# A nanobody against a Bacteroidales nucleotidyl transferase domain

The target was a polymerase nucleotidyl transferase domain-containing protein from Bacteroidales.

Target sequence: MKRPQIVEQIRKALAQVAPDAQAILYGSEARGEARPDSDIDLLILVDGNKLTVNEEDRIITPLYDIEIETGVQINARVLLKKIWENRPFQTPFIFNVMKEGIVL

Starting nanobody, numbered sequentially along the chain: QVQLQESGGGLVQPGGSLRLSCAASGSISSLLRMGWYRQDPGKGRELVALIARSGGATYAGSVKGRFTISRDNAKNTVYLEMSSLKPEDTAVYYCNAIRRTEDGGLEEFWGQGTQVTVSS

Predicted complex (target, then binder):
């Protein structure tokens, strides 16, 4: 990690709004290749059988405050954990998260 | 593909107001967040405001209290109401949108920009 203080802000924000979620850092920050202006890429896995727009946004909007404060874009995707775990095929996205991802 | 079209820019006096619009079209069913950025000559592009699909909004400190972002999901249009405009608000304003992709990732789109000039 090149920017561990920003990643810690993300961890703290997610702990408040989604304490049971599993957050996975991927992309350049996870590979240790991030530049100061690189995006931070997150996959956020939540328990349950349904994920509404309101629930997804409740998780994501505290991250917008971090983007504003740091000037670093945070690309967060929220998925149901059961959907992530039951995928029968790998896409390039899935392969990269599985290969390089860091559980926060 | 998603296309973003900004409108509403122009020349305005200090203390004035403008309303920017950004209409999204194309493959818009999975749009997630939208936002406004601006680029001042000699600076990088800076984040102005973000809005979630549910309406949750966040603002840069330099515009908080003067700018309001809003969103009409039925029209897939985002607005930026700018008031108490200052010369330092002069910039090209860019609309931004992020959508979910079917593979689990994200895709980002930008408009062409609309010029806002605040000058006497």
């Amino acid at each position: 990690m090149k920017r561990p203080q920003i990643v810690e802000q993300i961890r703290k924000a997610l702990a408040q709004v989604a304490p049971d979620a599993q957050a996975i850092l991927y992309g350049s920050e996870a590979r240790g290749e991030a530049r100061p202006d690189s995006d931070i890429d997150l996959l956020i896995l939540v328990d349950g059988n349904k994920l509404t727009v309101n629930e997804e946004d409740r998780i994501i909007t505290p991250l917008y405050d971090i983007e504003i404060e740091t000037g670093v874009q945070i690309n967060a995707r929220v998925l149901l954990k059961k959907i992530w775990e039951n995928r029968p095929f790998q896409t390039p996205f899935i392969f990269n998260v599985m290969k390089e991802g860091i559980v926060l | 593909q998603v296309q973003l079209q900004e409108s509403g820019g122009g020349l305005v006096q200090p203390g004035g107001s403008l309303r920017l619009s950004c209409a999204a079209s194309g493959s818009i069913s999975s749009l997630l967040r939208m936002g406004w950025y601006r680029q001042d000559p000699g600076k990088g592009r800076e984040l102005v405001a973000l809005i979630a699909r549910s309406g949750g909004a966040t603002y840069a400190g330099s515009v908080k209290g003067r700018f309001t972002i809003s969103r009409d999901n039925a029209k897939n249009t985002v607005y930026l109401e700018m008031s108490s405009l200052k010369p330092e608000d002069t910039a090209v304003y860019y609309c931004n949108a992020i959508r979910r992709t079917e593979d689990g990732g994200l895709e980002e789109f930008w408009g062409q920009g609309t010029q806002v000039t605040v000058s006497s």

All structures and binding outcomes here are predictions from modeled interfaces, not measurements.

## CDR2 and CDR3 across the helices and strands

The first mutant, R53D/E108D, ranked far worse than the starting nanobody and could not be placed reliably on the target. In CDR2, R53 had rested against target V53 and made a backbone hydrogen bond to target D57, while E108 in CDR3 had hydrogen-bonded to target Q73. An aspartate beside the target's acidic E56 and D57 was plausibly repelled, though the pair did not isolate that effect.

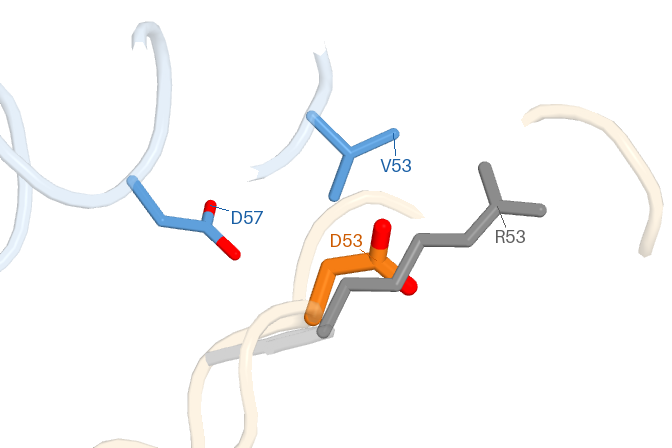
R53D near target V53 and D57, laid onto the earlier pose, with the old side chain gray, the new one orange and target residues blue. Here and below, any dashes link polar atoms that lie close in one sampled model; the text goes by what most predictions agree on, which may be fewer bonds.

L106I was predicted to diminish binding. The CDR3 leucine had lain along target strand residues N75, A76 and R77, whereas isoleucine reached only N75, and the surrounding loop traded several contacts. The two side chains are equally large, so branching closer to the backbone was probably a poorer fit to this strand.

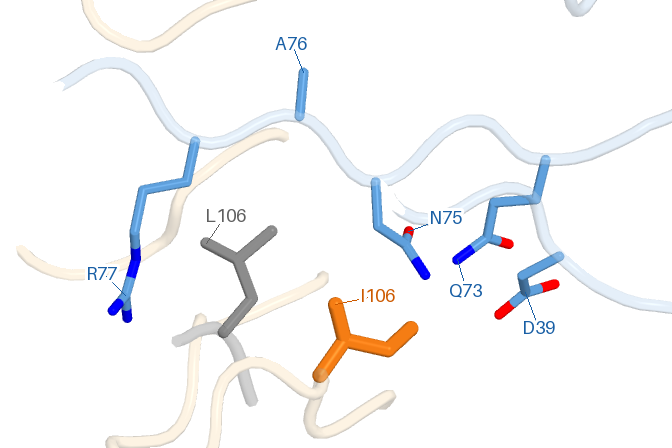
L106I with target D39, Q73, N75, A76 and R77.

L50R/T58I was strongly disfavored by the calculation, and no dependable pose emerged. Both CDR2 residues had leaned on Y64 in a target helix, with T58 also touching target D65 and I68. A long, charged arginine may have disrupted this packing, or isoleucine may have been too bulky in place of threonine.

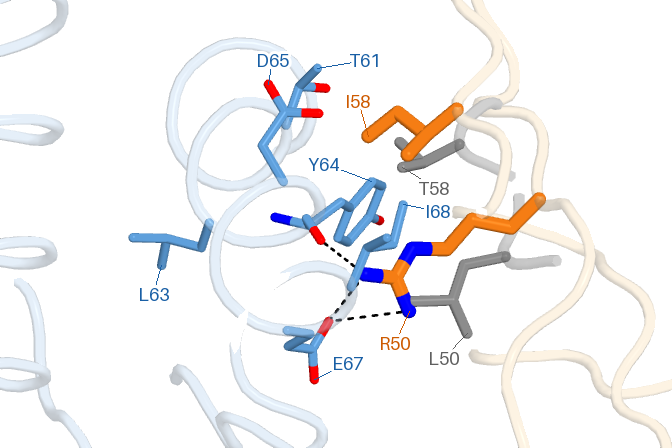
L50R/T58I with target Y64, D65, E67 and I68.

R100Y/L106F was expected to enhance affinity and became the incumbent, the design against which the next mutants were judged. In CDR3, R100 had formed a salt bridge with target E56 but also pressed against the like-charged target R77. Tyrosine hydrogen-bonded to E56 and kept the R77 packing without that repulsion. F106 covered the same target N75, A76 and R77 as leucine, with a broader, flatter face. Either change could have supplied the gain, which came despite lost hydrogen bonds from binder G105 and E108.

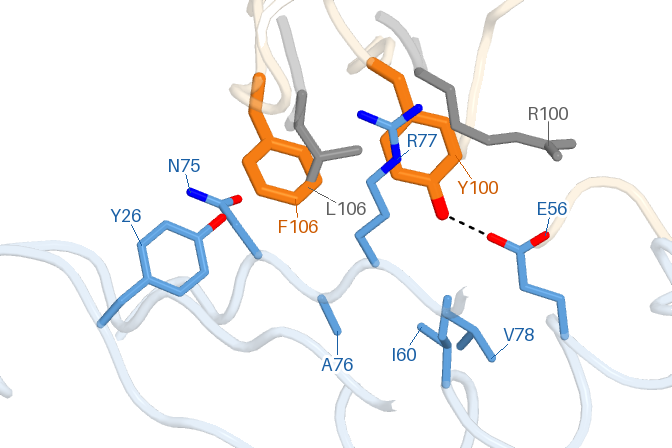
R100Y/L106F with target E56, N75, A76 and R77.

T58W/F106R ranked far below the new incumbent and left the binding pose uncertain. Tryptophan put a large ring where a small threonine had fitted against target Y64, D65 and I68. Arginine replaced the aromatic face on the target strand with a flexible, charged chain. With both patches altered, the loss could not be assigned to one.

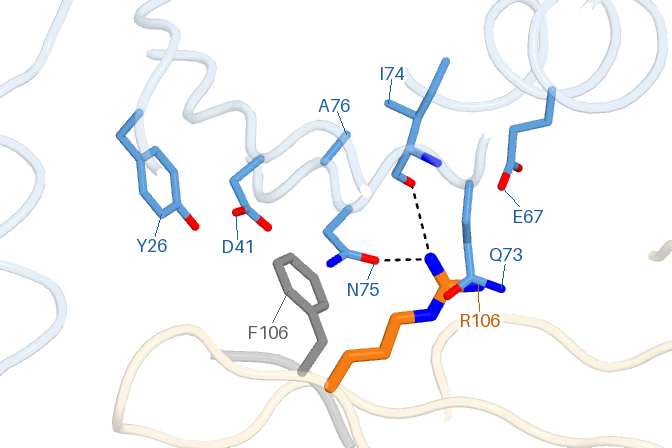
F106R with target D41, Q73, N75 and A76.

F106N/E108R was expected to be a weaker binder. N106 hydrogen-bonded to and packed against target N75, but gave up A76 and R77. R108 formed a salt bridge with target D39 and a hydrogen bond with target Q73, which the glutamate had only grazed. These polar gains apparently did not repay the lost packing, perhaps because exposed polar groups already interact well with water.

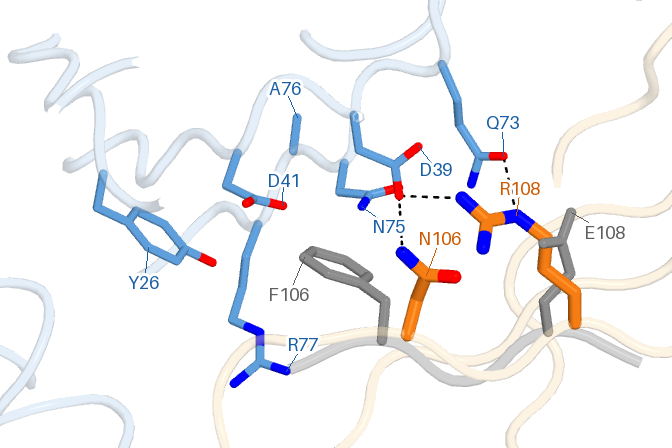
F106N/E108R with target D39, Q73, N75, A76 and R77.

R53H/Y59I ranked worse. In the incumbent, R53 formed salt bridges with target E56 and D57. Histidine, shorter and mostly neutral, lost these while keeping the contact with target V53 and the backbone bond to D57. Binder F106 also slipped off target R77. Position 59 of CDR2 only brushed target I68 with either side chain, making the lost charge the likelier cause.

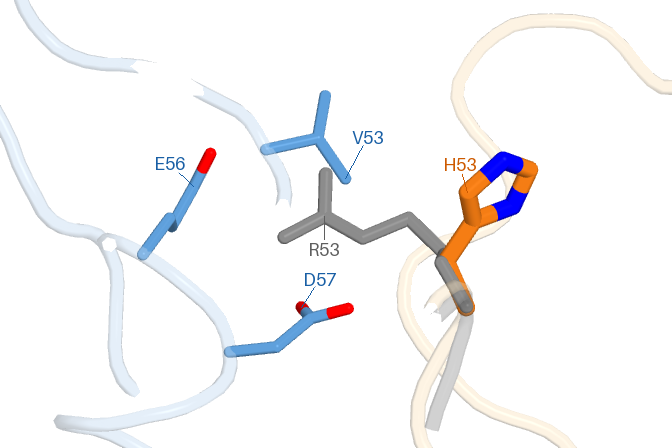
R53H with target V53, E56 and D57.

Y100R/F106R was predicted to reduce affinity. R100 regained its salt bridge with target E56 and bonded to the backbone of target A76, but again sat close to the positive R77. R106 turned toward target D39 and Q73, keeping N75 while leaving A76 and R77. Extra salt bridges thus seemed a poor exchange for the two rings. Because R106 allowed a pose here, T58W became the stronger suspect in the earlier T58W/F106R mutant.

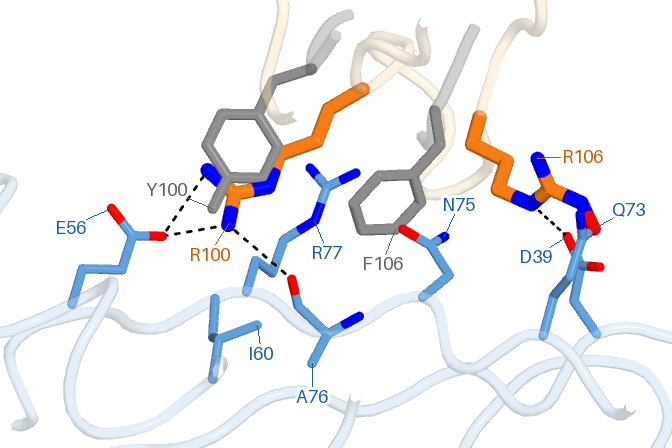
Y100R/F106R with target D39, E56, Q73, N75, A76 and R77.

E108D alone left the ranking essentially unchanged, and the incumbent stayed. Aspartate gained a hydrogen bond to target Q73 but sat near the negative target D39, and binder F106 lost touch with target R77. These effects may have cancelled. This tolerance also pointed to R53D as the main problem in the first mutant.

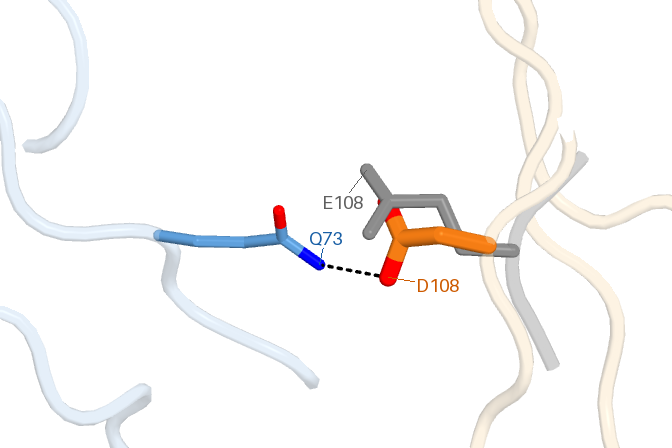
E108D with target Q73.

A52L/I98V was disfavored by the calculation. In CDR2, leucine added target Y64 to the D57 contact that alanine already had, but binder T58 came away from Y64, suggesting crowding. In CDR3, I98 had only skimmed target Q73 and N75, and valine skimmed Q73 alone. Neither mutation was tested separately.

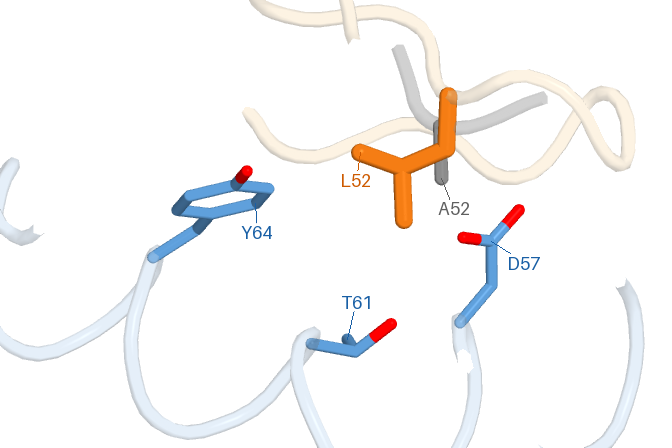
A52L with target D57, T61 and Y64.

F106D/E108D was expected to reduce affinity sharply. D106 hydrogen-bonded to target Q73 and N75, but it lost the packing on A76 and R77 and brought a negative charge near target D39 and D41. D108 remained at the fringe of Q73. Since E108D alone had been neutral, replacing the ring with an acid probably caused most of the loss.

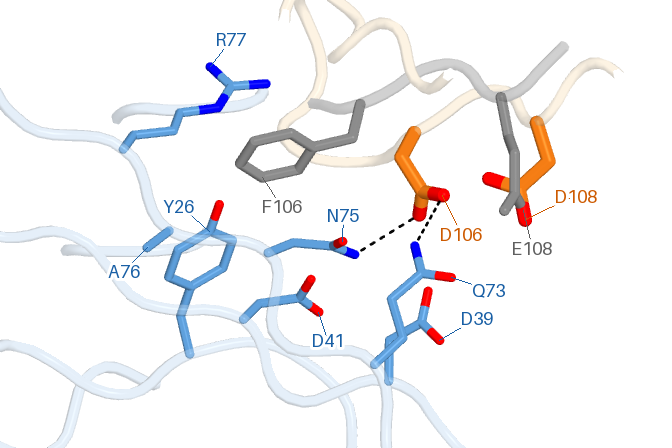
F106D/E108D with target D39, D41, Q73, N75, A76 and R77.

S54Q ranked about level with the incumbent and was not kept. The CDR2 serine had touched target N54 and D57, bonding to D57 through both backbone and side chain. Glutamine kept the backbone bond, lost the other and reached target V53, apparently an even trade.

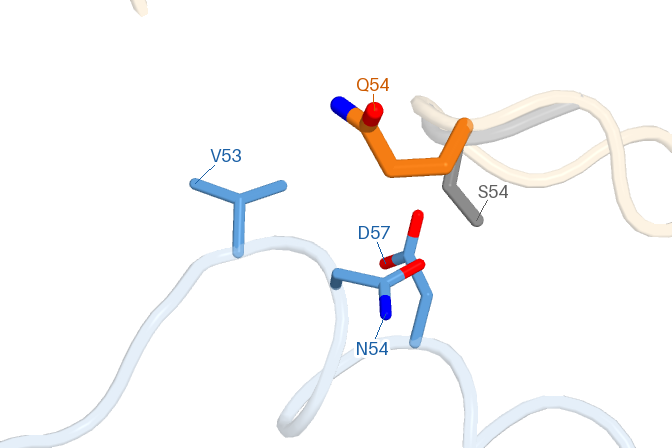
S54Q with target V53, N54 and D57.

## The faces around target Y64 and N75

R33W/L50I was predicted to diminish binding greatly, with no trustworthy pose remaining. R33 in CDR1 had lain against target Y64 and formed a salt bridge with target E67, while L50 also packed on Y64. Tryptophan could not supply that charge, and isoleucine changed the shape of the neighboring contact.

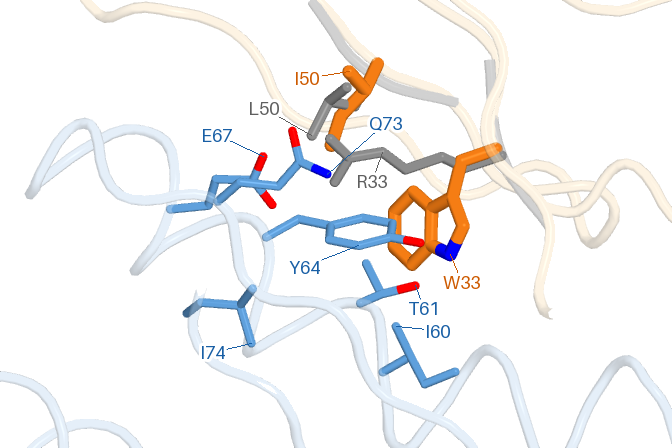
R33W/L50I near target Y64 and E67, laid onto the earlier pose.

R33N alone also ranked far worse and gave no reliable pose, isolating the importance of this arginine. Asparagine is short and neutral, so it probably could neither lie along target Y64 nor replace the charge pairing with E67. Losing R33 might therefore have been enough to explain the previous mutant too.

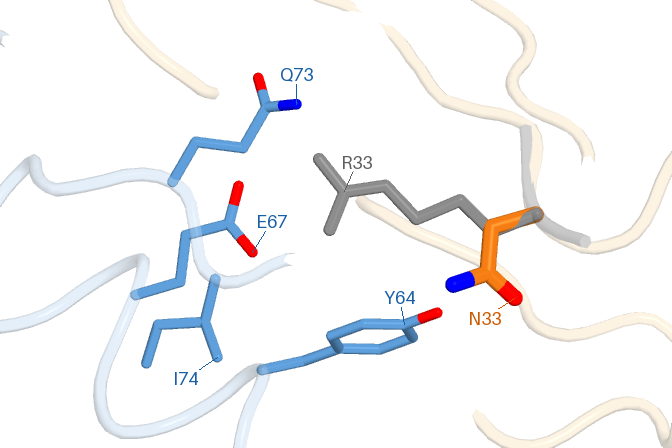
R33N near target Y64 and E67, laid onto the earlier pose.

F106Y was expected to be a weaker binder. Tyrosine hydrogen-bonded to and packed against target D39, keeping N75 but leaving A76 and R77. The added hydroxyl seemingly drew the ring away from the strand, and new hydrogen bonds from binder S54 and G104 did not compensate. An aromatic ring alone was evidently not sufficient here.

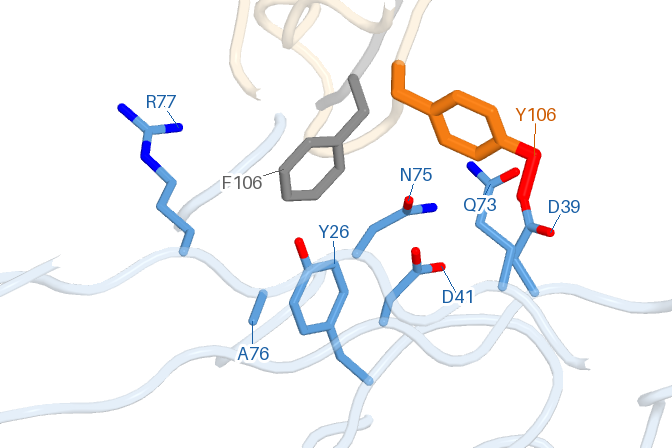
F106Y with target D39, N75, A76 and R77.

L31F/A52T was predicted to boost binding and became the incumbent. T52 kept alanine's packing against target D57 and added both a hydrogen bond to it and contact with target Y64. Binder A60 also settled against target I68. Compared with the leucine tried earlier, threonine offered less bulk and a hydroxyl suited to the aspartate. Position 31 in CDR1 had no consistent target contact before or after, so T52 was the more visible explanation, but an indirect effect of F31 remained possible.

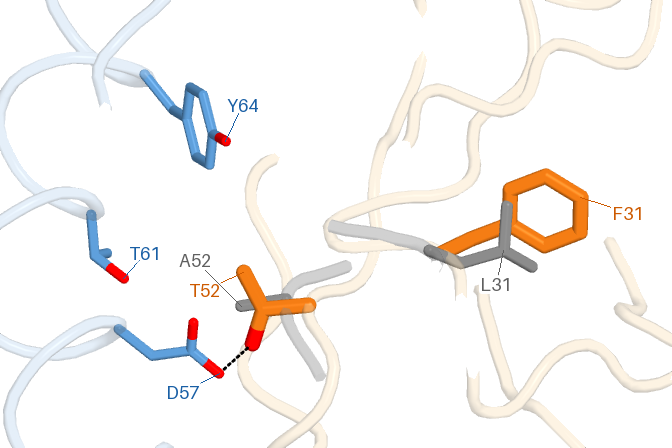
L31F/A52T with target D57, T61 and Y64.

## The CDR3 tip near target F93

G104I was favored by the calculation and took over as incumbent. Its own contacts did not explain why: glycine had grazed target R77 and F93, and isoleucine grazed only F93. Elsewhere, binder L32 gained packing on target R77, and framework Y37 gained a hydrogen bond to target Q73. Binder R53 lost its salt bridge with target D57 and came near R77, and binder A60 left target I68. A branched residue in place of flexible glycine may have restrained the loop and helped the nanobody sit better overall.

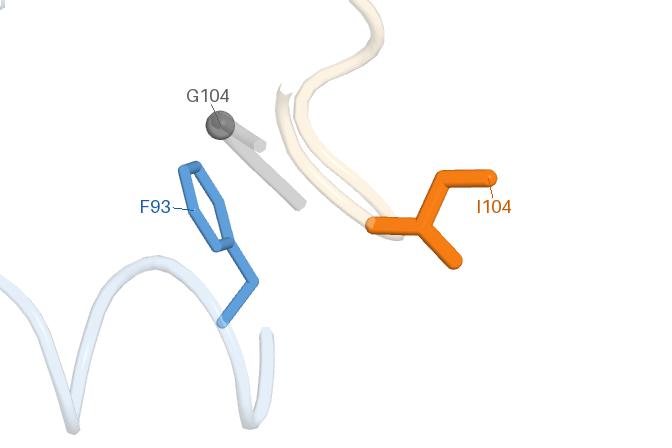
G104I with target F93, showing the old binder laid onto the new pose.

G105L ranked worse. Leucine packed against target F93, where glycine had only brushed F93 and Y26, and binder Y100 and D103 gained hydrogen bonds. However, binder L32 left target R77 and binder S54 left target N54. The added bulk may have shifted the pose, or the turn may have needed glycine's backbone freedom.

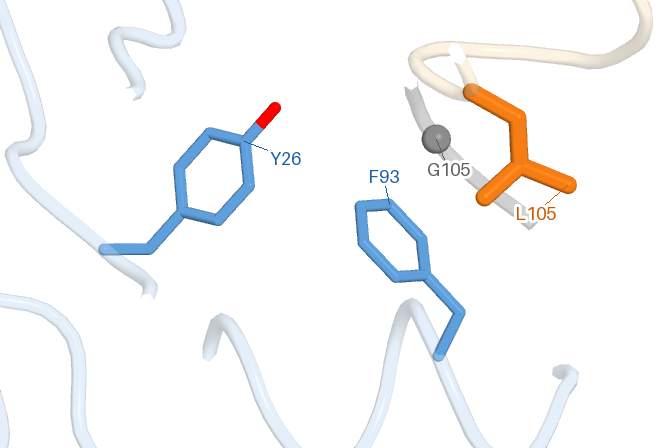
G105L with target Y26 and F93.

I104G/F106L was expected to be a much weaker binder. In the incumbent, F106 spread across target Y26, D41, N75, A76 and R77, whereas leucine held only N75. G104 made a backbone hydrogen bond to R77, but binder L32 lost its packing there and binder R53 lost its backbone bond to target D57. Undoing G104I probably cost something, and the shrunken contact at 106 suggested a further penalty.

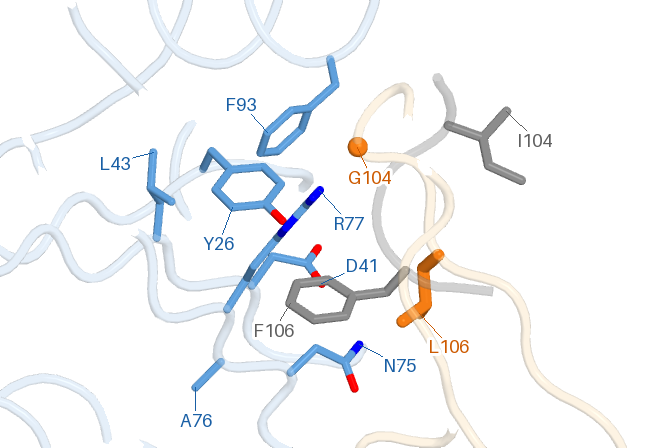
I104G/F106L with target Y26, D41, N75, A76, R77 and F93.

## What the target asks of a binder

The best design carried L31F/A52T/R100Y/G104I/L106F. It ranked far better than the start and had a confidently predicted interface.

Final sequence: QVQLQESGGGLVQPGGSLRLSCAASGSISSFLRMGWYRQDPGKGRELVALITRSGGATYAGSVKGRFTISRDNAKNTVYLEMSSLKPEDTAVYYCNAIRYTEDIGFEEFWGQGTQVTVSS

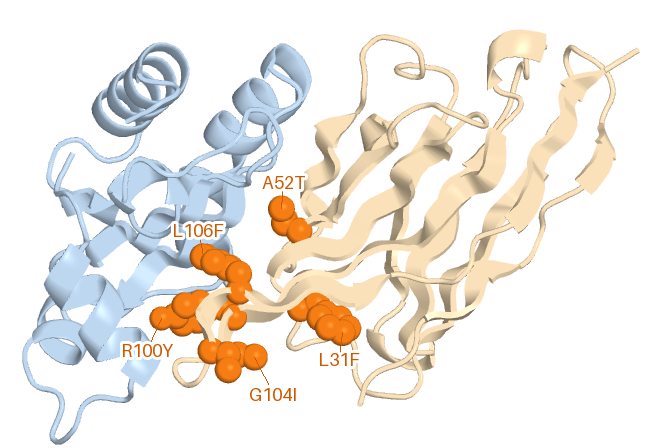
The final complex, with the target pale blue, the binder pale orange and side chains that differ from the start as orange spheres.

Along the target's helical face, the predictions favored a long, positive R33 against target Y64 and E67, and a positive R53 near the acidic E56 and D57. Binder L47, L50 and T58 supplied the packing around target Y64 and I68, and every mutant that altered 50 or 58 lost its pose, although always alongside a second mutation. A small, hydrogen-bonding threonine suited position 52, while 54 accepted serine or glutamine.

On the strand face, the predictions favored phenylalanine at 106, lying across target N75, A76 and R77, together with tyrosine at 100, which in the final model packed against target L43, R77 and F93. At the loop tip they preferred isoleucine at 104 and glycine at 105, with binder E102 pairing with target R87. Position 108 accepted either acid.

The calculations argued against removing R33, placing acids at 53 or 106 beside the target's own acids, and adding bulk at 58 or 105. Above all, they disfavored trading broad packing at 106 for extra hydrogen bonds or salt bridges.